Point mutations in a nanobody against a Bacillota ASCH domain-containing protein

Target, an ASCH domain-containing protein from Bacillota: MKLWDAPFNSIKNGSKTIEMRLNDEKRSTIKVNDVIVFTNISTGDKIKTKVDNLYKYKTFEELYNNHDKISIGYKIDETASFEDMYNYYSKEDIDKYGVVGIEVRVI

Starting nanobody, numbered sequentially along the chain: QLQLVESGGGLVQPGGSLRLSCEASGFTISRLVMGWYRQAPGKQRELVAYIEKYDDTSYADSVKGRFTISRDNAKNTVYLQMNSLRPEDTAIYYCAKLGPSLDDEGLNYWGKGTPVTVSS

Predicted starting complex, target first:
């Protein structure tokens, strides 16, 4: 899985532990204890992570309400808004698939 | 309807400069990853530069120090300032609205591209 530099480094240093996606057909196959390899797009660096938990919700608003903003990838001085996720995903797709928080830990 | 419209491409001599613009409509760019890709004939499309929310920028090694990505949130527009242009910069340049990762290309949205030719 290829990530932009900022989210890659946040996972690498352990501050971001939850990757947020639609629970689409691709993501619905992910299981606890699966290994996900992240690649930094800029540097080519790789980190190996293990899936510790999967958290399923109907909306990103529910996900945001149940998880700390740092763990989902916001900086401490940043205001978290679930509406940021509408820039990536349509309301129609969110209603269709639901959302998943994929909790990962560097191994 | 999402739309990205690139402009500012053209023919330029080596050592010259161009400023590409990408106007977005149907969405707000201010909190997104926006980027520029290029594709030369017979080559793979490559990421040239991207800008994250808080204006953190990243560049391919081949363009570092010569290209600058920026955005104007009031105009909903992303720019690529290209200086010290070389013949190997010749390509079609594409503006992109980028998803949370490159592995989710179905979430990326691409402009039509603007051609840039660098030749004497």
């Amino acid at each position: 899985m290829k990530l932009w530099d900022a989210p890659f480094n946040s996972i690498k240093n352990g501050s971001k532990t939850i990757e947020m996606r639609l629970n689409d057909e691709k993501r619905s196959t992910i299981k606890v204890n699966d290994v996900i390899v992240f690649t930094n797009i800029s540097t080519g660096d790789k980190i190996k992570t293990k899936v510790d938990n999967l958290y399923k919700y109907k909306t990103f608003e529910e996900l945001y309400n149940n998880h700390d903003k740092i763990s989902i990838g916001y900086k401490i001085d940043e205001t978290a808004s679930f509406e940021d996720m509408y820039n990536y995903y349509s309301k129609e797709d969110i209603d269709k698939y639901g959302v998943v928080g994929i909790e990962v830990r560097v191994i | 309807q999402l739309q990205l419209v690139e402009s500012g491409g053209g023919l330029v001599q080596p050592g010259g400069s161009l400023r590409l613009s990408c106007e977005a409509s149907g969405f707000t760019i201010s909190r997104l990853v926006m980027g520029w890709y290029r594709q030369a004939p017979g080559k793979q499309r490559e990421l040239v530069a991207y800008i994250e929310k808080y204006d953190d920028t990243s560049y391919a090694d081949s363009v570092k120090g010569r290209f600058t990505i920026s955005r104007d949130n009031a105009k909903n527009t992303v720019y690529l300032q290209m200086n010290s242009l070389r013949p190997e910069d010749t390509a079609i340049y594409y503006c992109a609205k980028l998803g949370p990762s490159l592995d989710d290309e179905g979430l990326n949205y691409w402009g039509k591209g603007t051609p840039v030719t660098v030749s004497s």

All structures and binding effects described here were computed predictions, with nothing measured.

1. The predicted effect of L32→S on binding was unfavorable. In the starting nanobody, this CDR1 leucine lay against target N87 and Y88, whereas the serine mutant could not be placed on the target with confidence. A small polar side chain probably could not cover that surface as leucine had, and the starting design remained the parent sequence.

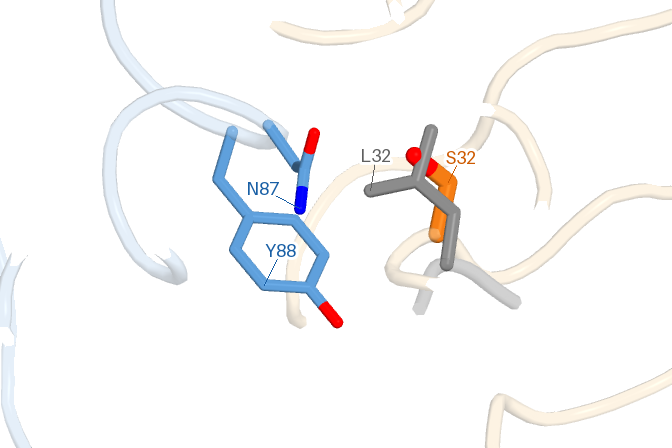
L32→S beside target N87 and Y88, with the old side chain in gray, the new one in orange and target residues in blue. Throughout, dashed lines are the polar contacts of just the one model drawn; the text counts only contacts that most of the models share.

2. With V33→L in CDR1, the binder was expected to bind about as strongly as the parent sequence. Both side chains rested on target W4, which suggested room for a slightly larger hydrophobic group. Elsewhere, binder Y50 gained contact with target I41, while binder R31 lost its salt bridge to target D84. Valine stayed.

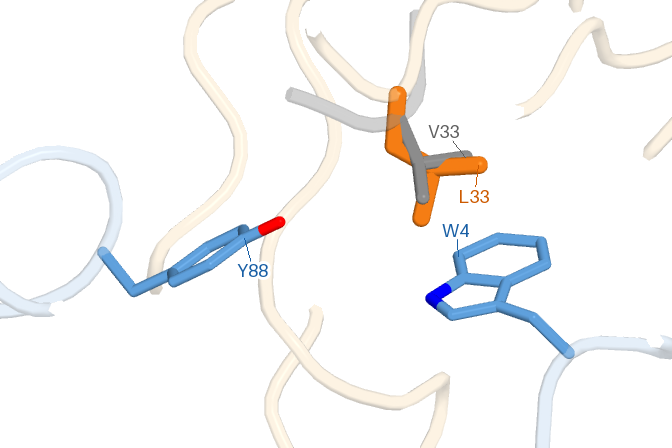
V33→L with target W4 and Y88.

3. With L98→V in place, the mutant underperformed the parent sequence in predicted binding. This CDR3 leucine had pressed against target W4, and no reliable bound arrangement emerged with valine. Valine is shorter and branches next to the backbone, so it may have fitted the tryptophan or the loop less well. Leucine was retained.

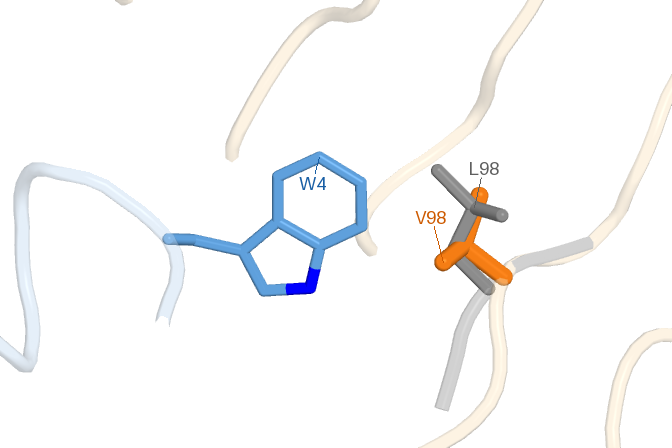
L98→V next to target W4.

4. As for Y54→V in CDR2, the mutant was modelled to bind much like the parent sequence. Tyrosine had touched target E78 and hydrogen-bonded to it. Valine gave up that bond but lay against both K75 and E78 of the target, so the hydroxyl seemed dispensable. The mutation was not carried forward.

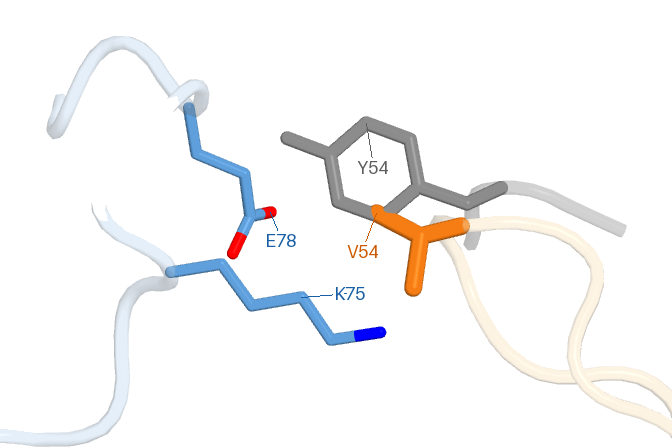
Y54→V with target K75 and E78.

5. Under P100→L in CDR3, predicted affinity moved upward. Proline had contacted target R21 and Y88. Leucine kept both, reached target M85 and Y89, and made a hydrogen bond from its backbone to target W4. Replacing proline frees a backbone NH, and leucine extends farther toward nonpolar neighbors, so either feature could have helped. This mutant became the parent sequence.

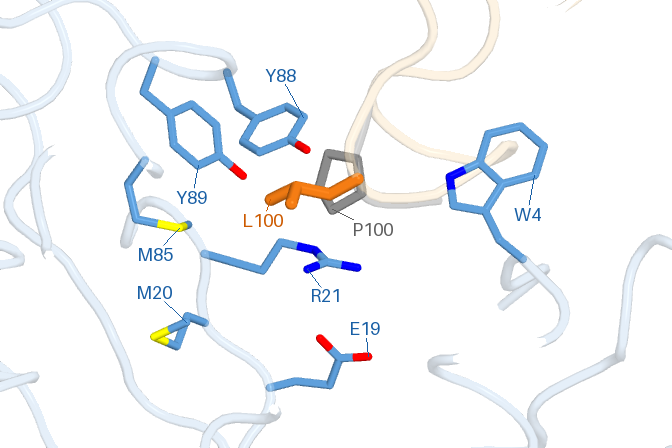
P100→L among target W4, R21, M85, Y88 and Y89.

6. R31→F had an unfavorable computed effect on binding. The CDR1 arginine had formed a salt bridge with target D84, and the phenylalanine mutant yielded no trustworthy complex. An uncharged ring cannot supply that charge pairing, which was a plausible reason for the decline. Arginine was kept.

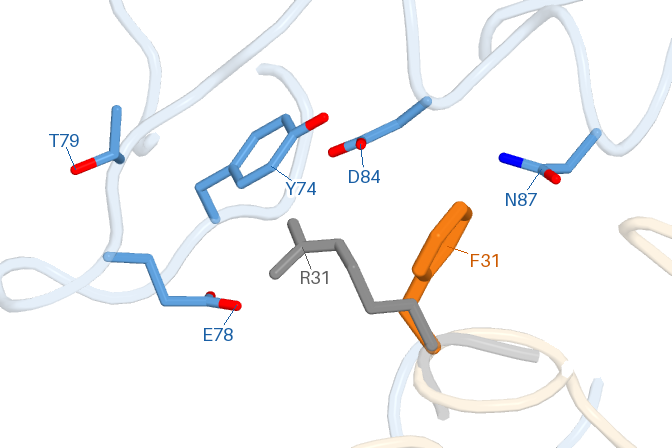
R31→F near target Y74, E78, T79, D84 and N87.

7. Once Y50→W was introduced in CDR2, the binder was predicted to bind far more strongly. Tyrosine had leaned on target W4 and hydrogen-bonded to target S42 and the D5 backbone. Tryptophan dropped the D5 bond, kept a bond to S42 and spread across W4, I41 and S42.
Nearby, binder framework residue L47 came into contact with target W4, binder E52 shifted its packing from target A6 to D5, and binder D56 came close to the like-charged D5. The larger ring probably filled this patch more completely while still offering a hydrogen-bond donor. W50 joined L100 in the parent sequence.

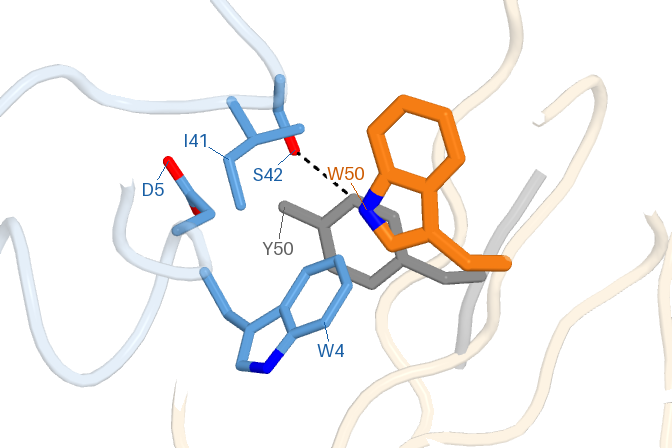
Y50→W with target W4, D5, I41 and S42.

8. Carrying V33→T, the binder fell short of the parent sequence in predicted binding. Threonine still touched target W4, but three contacts disappeared: the salt bridge from binder R31 to target E78, the packing of binder L100 against target M85, and the hydrogen bond from binder S101 to target R21. Since leucine had been tolerated here earlier, a hydroxyl beside the tryptophan ring was the likelier problem than size. The parent sequence was unchanged.

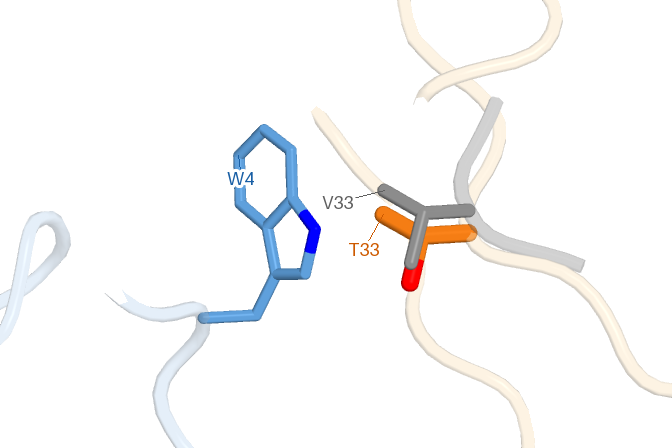
V33→T beside target W4.

9. In the case of L107→T in CDR3, modelled binding was about the same as for the parent sequence. Leucine had lain along target Y88, Y89 and S90, with a main-chain hydrogen bond to Y88. Threonine kept only Y89, and binder D104 lost its contacts with that tyrosine. These interactions apparently contributed little, but the mutation offered no gain and was left behind.

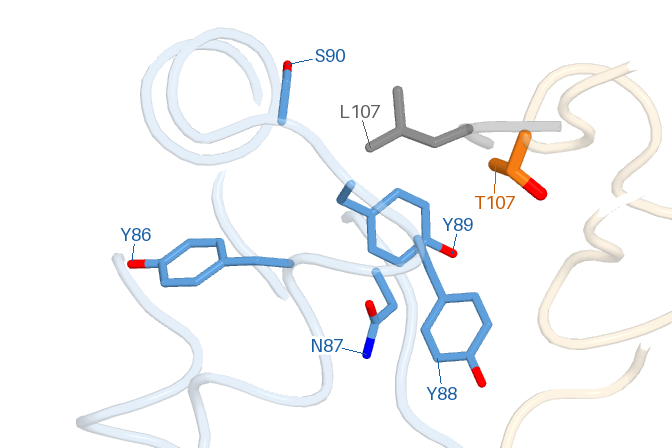
L107→T along target Y86 through S90.

10. Under E52→F in CDR2, computed affinity fell steeply. Glutamate had nestled against target W4 and D5 and hydrogen-bonded to the backbone of target D5 and A6, despite the nearby negative charge of D5. With phenylalanine, no dependable binding position was found. Losing the hydrogen bonds probably cost more than removing the repulsion saved, and glutamate stayed.

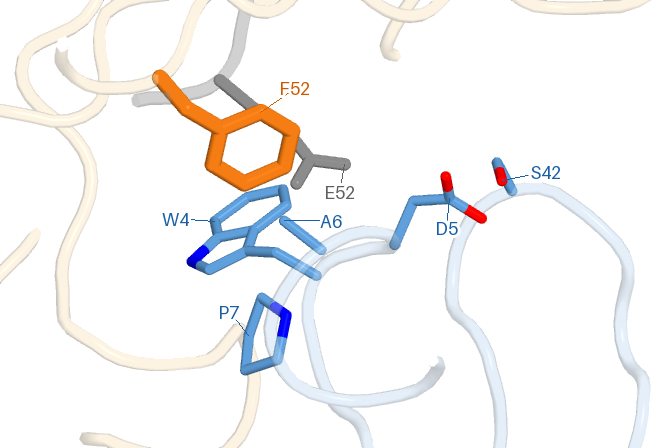
E52→F with target W4, D5, A6, P7 and S42.

11. The predicted effect of S101→Y in CDR3 was strongly unfavorable. Serine had touched target L3 and hydrogen-bonded to target R21. Tyrosine contacted target L3, E19 and R21, and bonded to E19 and the M20 backbone.
Its neighbors changed too: binder L100 left target Y89, binder L102 lost its main-chain bond to target K2, and the salt bridge with target R21 passed from binder D104 to D103. The bulky ring seemed to win its own contacts by displacing the loop around it. The mutant was dropped.

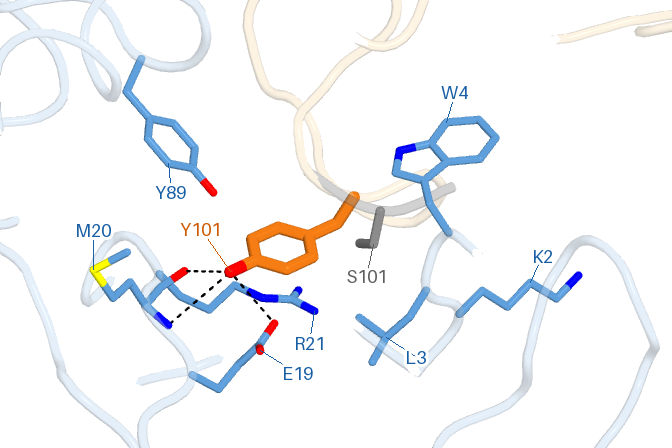
S101→Y among target K2, L3, E19, M20, R21 and Y89.

12. With D104→W in CDR3, the binder was expected to bind far less strongly. Aspartate had formed salt bridges with target R21 and R27, besides touching and hydrogen-bonding to target Y89. Tryptophan found no lasting partner, and the links from binder R31 to target E78 and from binder S101 to target R21 also went. The pair of arginines appeared to call for a compact negative group, and aspartate was retained.

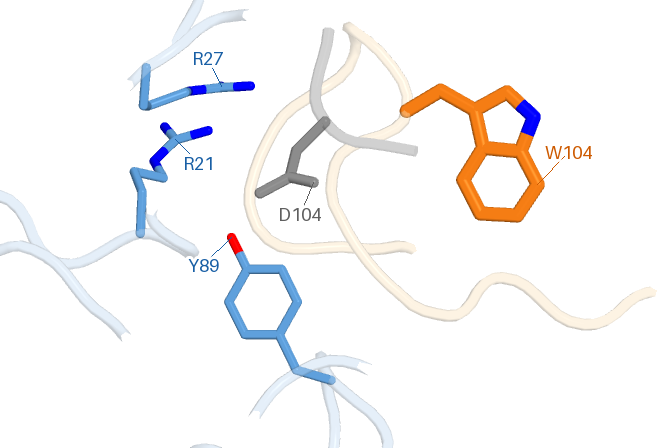
D104→W with target R21, R27 and Y89.

13. With E52→W in place, predicted binding lagged far behind the parent sequence. Tryptophan lay against target W4, A6 and P7 but made neither of glutamate's bonds to the target backbone. Binder D104 also stopped packing against target Y89, and binder L107 lost its main-chain bond to target Y88. Although binder D56 was no longer close to target D5, less charge crowding and a larger ring apparently could not replace the polar anchor. The mutation was discarded.

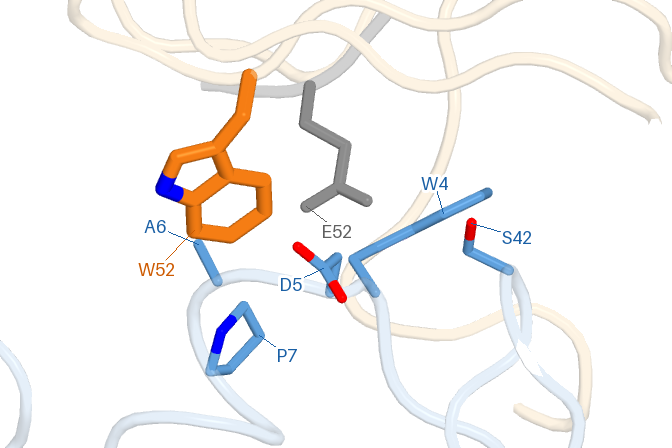
E52→W with target W4, D5, A6, P7 and S42.

14. As for L102→Y in CDR3, the mutant was predicted to bind more tightly. Tyrosine kept leucine's main-chain hydrogen bond to target K2 and its packing against target K2, W4 and I41. Meanwhile, binder S101 lost its bond to target R21, and binder D104 lost its contacts with target Y89. The contacts alone did not explain the gain, though a broad ring may have covered the same patch more fully. Y102 entered the parent sequence alongside W50 and L100.

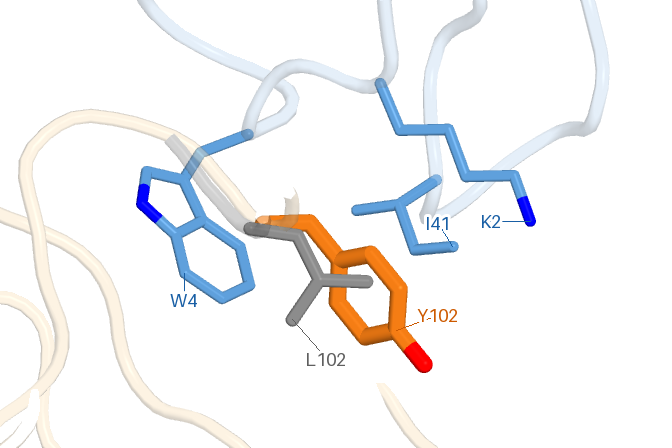
L102→Y with target K2, W4 and I41.

15. Under L98→I, modelled affinity dropped sharply. Leucine had sat against target W4, and the isoleucine mutant gave no convincing complex. The two residues are equal in size, but isoleucine, like the valine tried earlier, branches at the beta carbon. Together the two mutants suggested that shape mattered here beyond hydrophobicity. Leucine stayed.

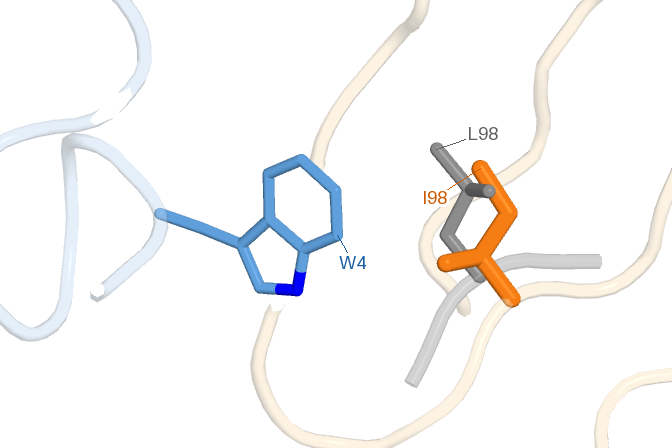
L98→I next to target W4.

16. E52→L had a strongly unfavorable computed effect on binding. Leucine touched target W4 and A6, binder L32 gained contact with target Y88, and binder D56 was no longer near target D5. However, the bonds to the backbone of target D5 and A6 were again absent. That a residue close to glutamate's size fared like the aromatic ones pointed to the missing carboxylate more than to bulk. The mutation was not kept.

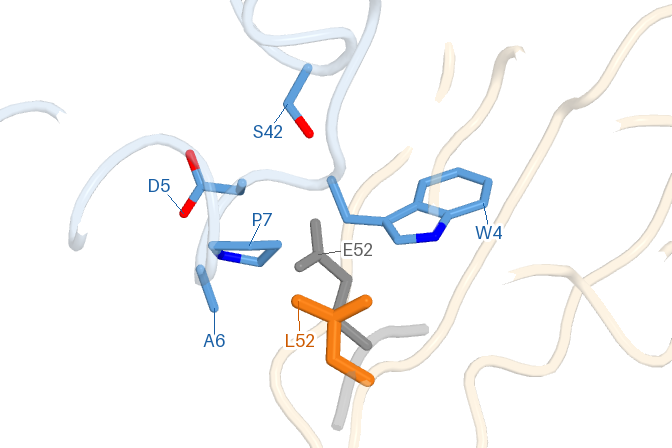
E52→L with target W4, D5, A6, P7 and S42.

17. Given Y102→D, the binder was predicted to hold the target far more weakly. Aspartate abandoned tyrosine's contacts with target K2, W4 and I41, and instead formed salt bridges with target K26 and R27 in an altered pose. Binder D103 let go of target K2, and binder L100 left target M85. Binder E105 picked up target R27 and Y89 but also approached the like-charged target D24. The new charge pairs apparently did not make up for the lost packing and backbone bonds, and tyrosine remained.

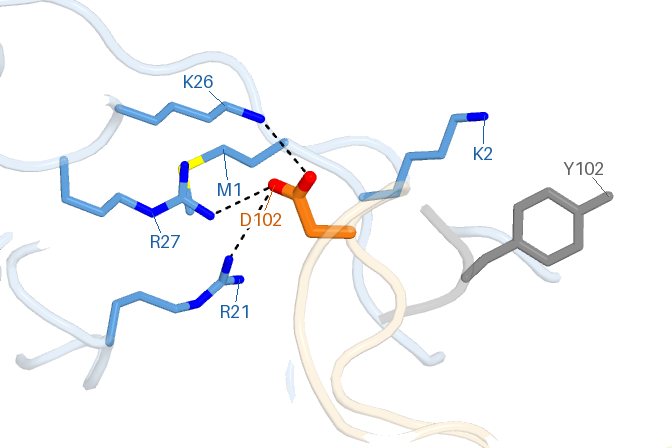
Y102→D, with the old binder laid onto the new pose, near target M1, K2, R21, K26 and R27.

18. With S101→N, the mutant greatly underperformed the parent sequence in predicted binding. Serine had by now touched only target L3, and asparagine added contact with target R21 and a hydrogen bond to target E19. Binder D103 and D104 gained bonds to target K2 and Y89, respectively, but binder L100 lost its packing against target R21 and Y89. As with tyrosine here, a larger side chain reached E19 while L100 left Y89, hinting that it had dislodged its neighbor. Serine was kept.

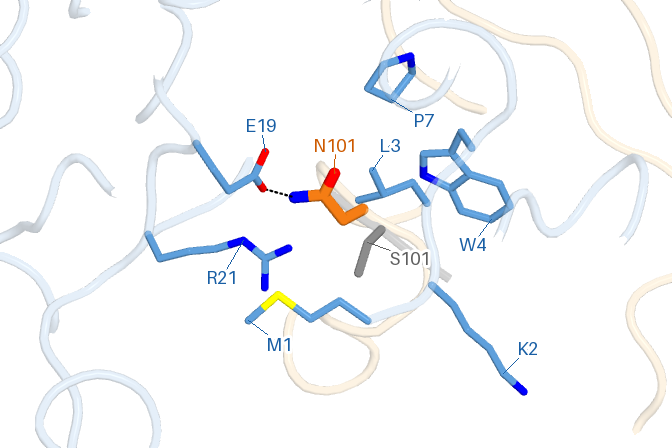
S101→N among target K2, L3, W4, E19 and R21.

The best design overall combined Y50→W, P100→L and L102→Y. Its interface was modelled with confidence, and it was predicted to bind far better than the starting nanobody.

Final sequence: QLQLVESGGGLVQPGGSLRLSCEASGFTISRLVMGWYRQAPGKQRELVAWIEKYDDTSYADSVKGRFTISRDNAKNTVYLQMNSLRPEDTAIYYCAKLGLSYDDEGLNYWGKGTPVTVSS

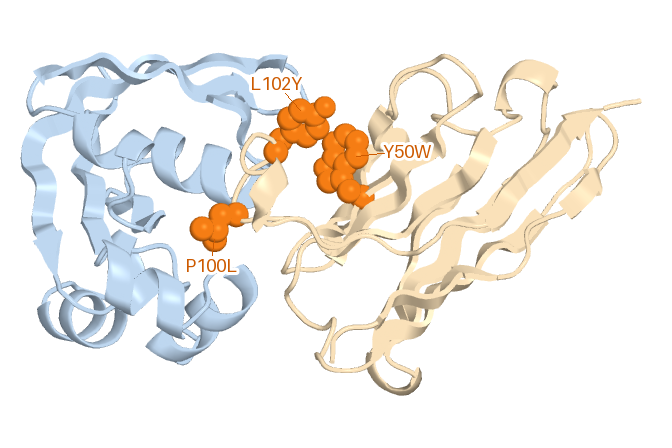
The whole final complex, with the target in pale blue, the binder in pale orange and the side chains from Y50→W, P100→L and L102→Y as orange spheres.

Taken together, the predictions favored a close-fitting nonpolar shell around target W4, built from binder V33, L47, W50, L98 and Y102. Large aromatic residues suited positions 50 and 102, where they also touched target I41. Position 33 accepted valine or leucine, while position 98 preferred leucine to either beta-branched alternative. On the target patch spanning M85 to Y89, the predictions favored leucine at binder positions 100 and 32.

The favored polar residues were binder E52 for the backbone of target D5 and A6, binder D104 for target R21 and R27, and a small serine at 101. Arginine was preferred to phenylalanine at binder position 31, although its salt bridges were absent from the final interface. Binder positions 54 and 107 each tolerated a smaller residue. The predictions argued against small polar or charged side chains at 32, 33 and 102, hydrophobic replacements for the carboxylates at 52 and 104, and extra bulk at 101, even when it brought new hydrogen bonds.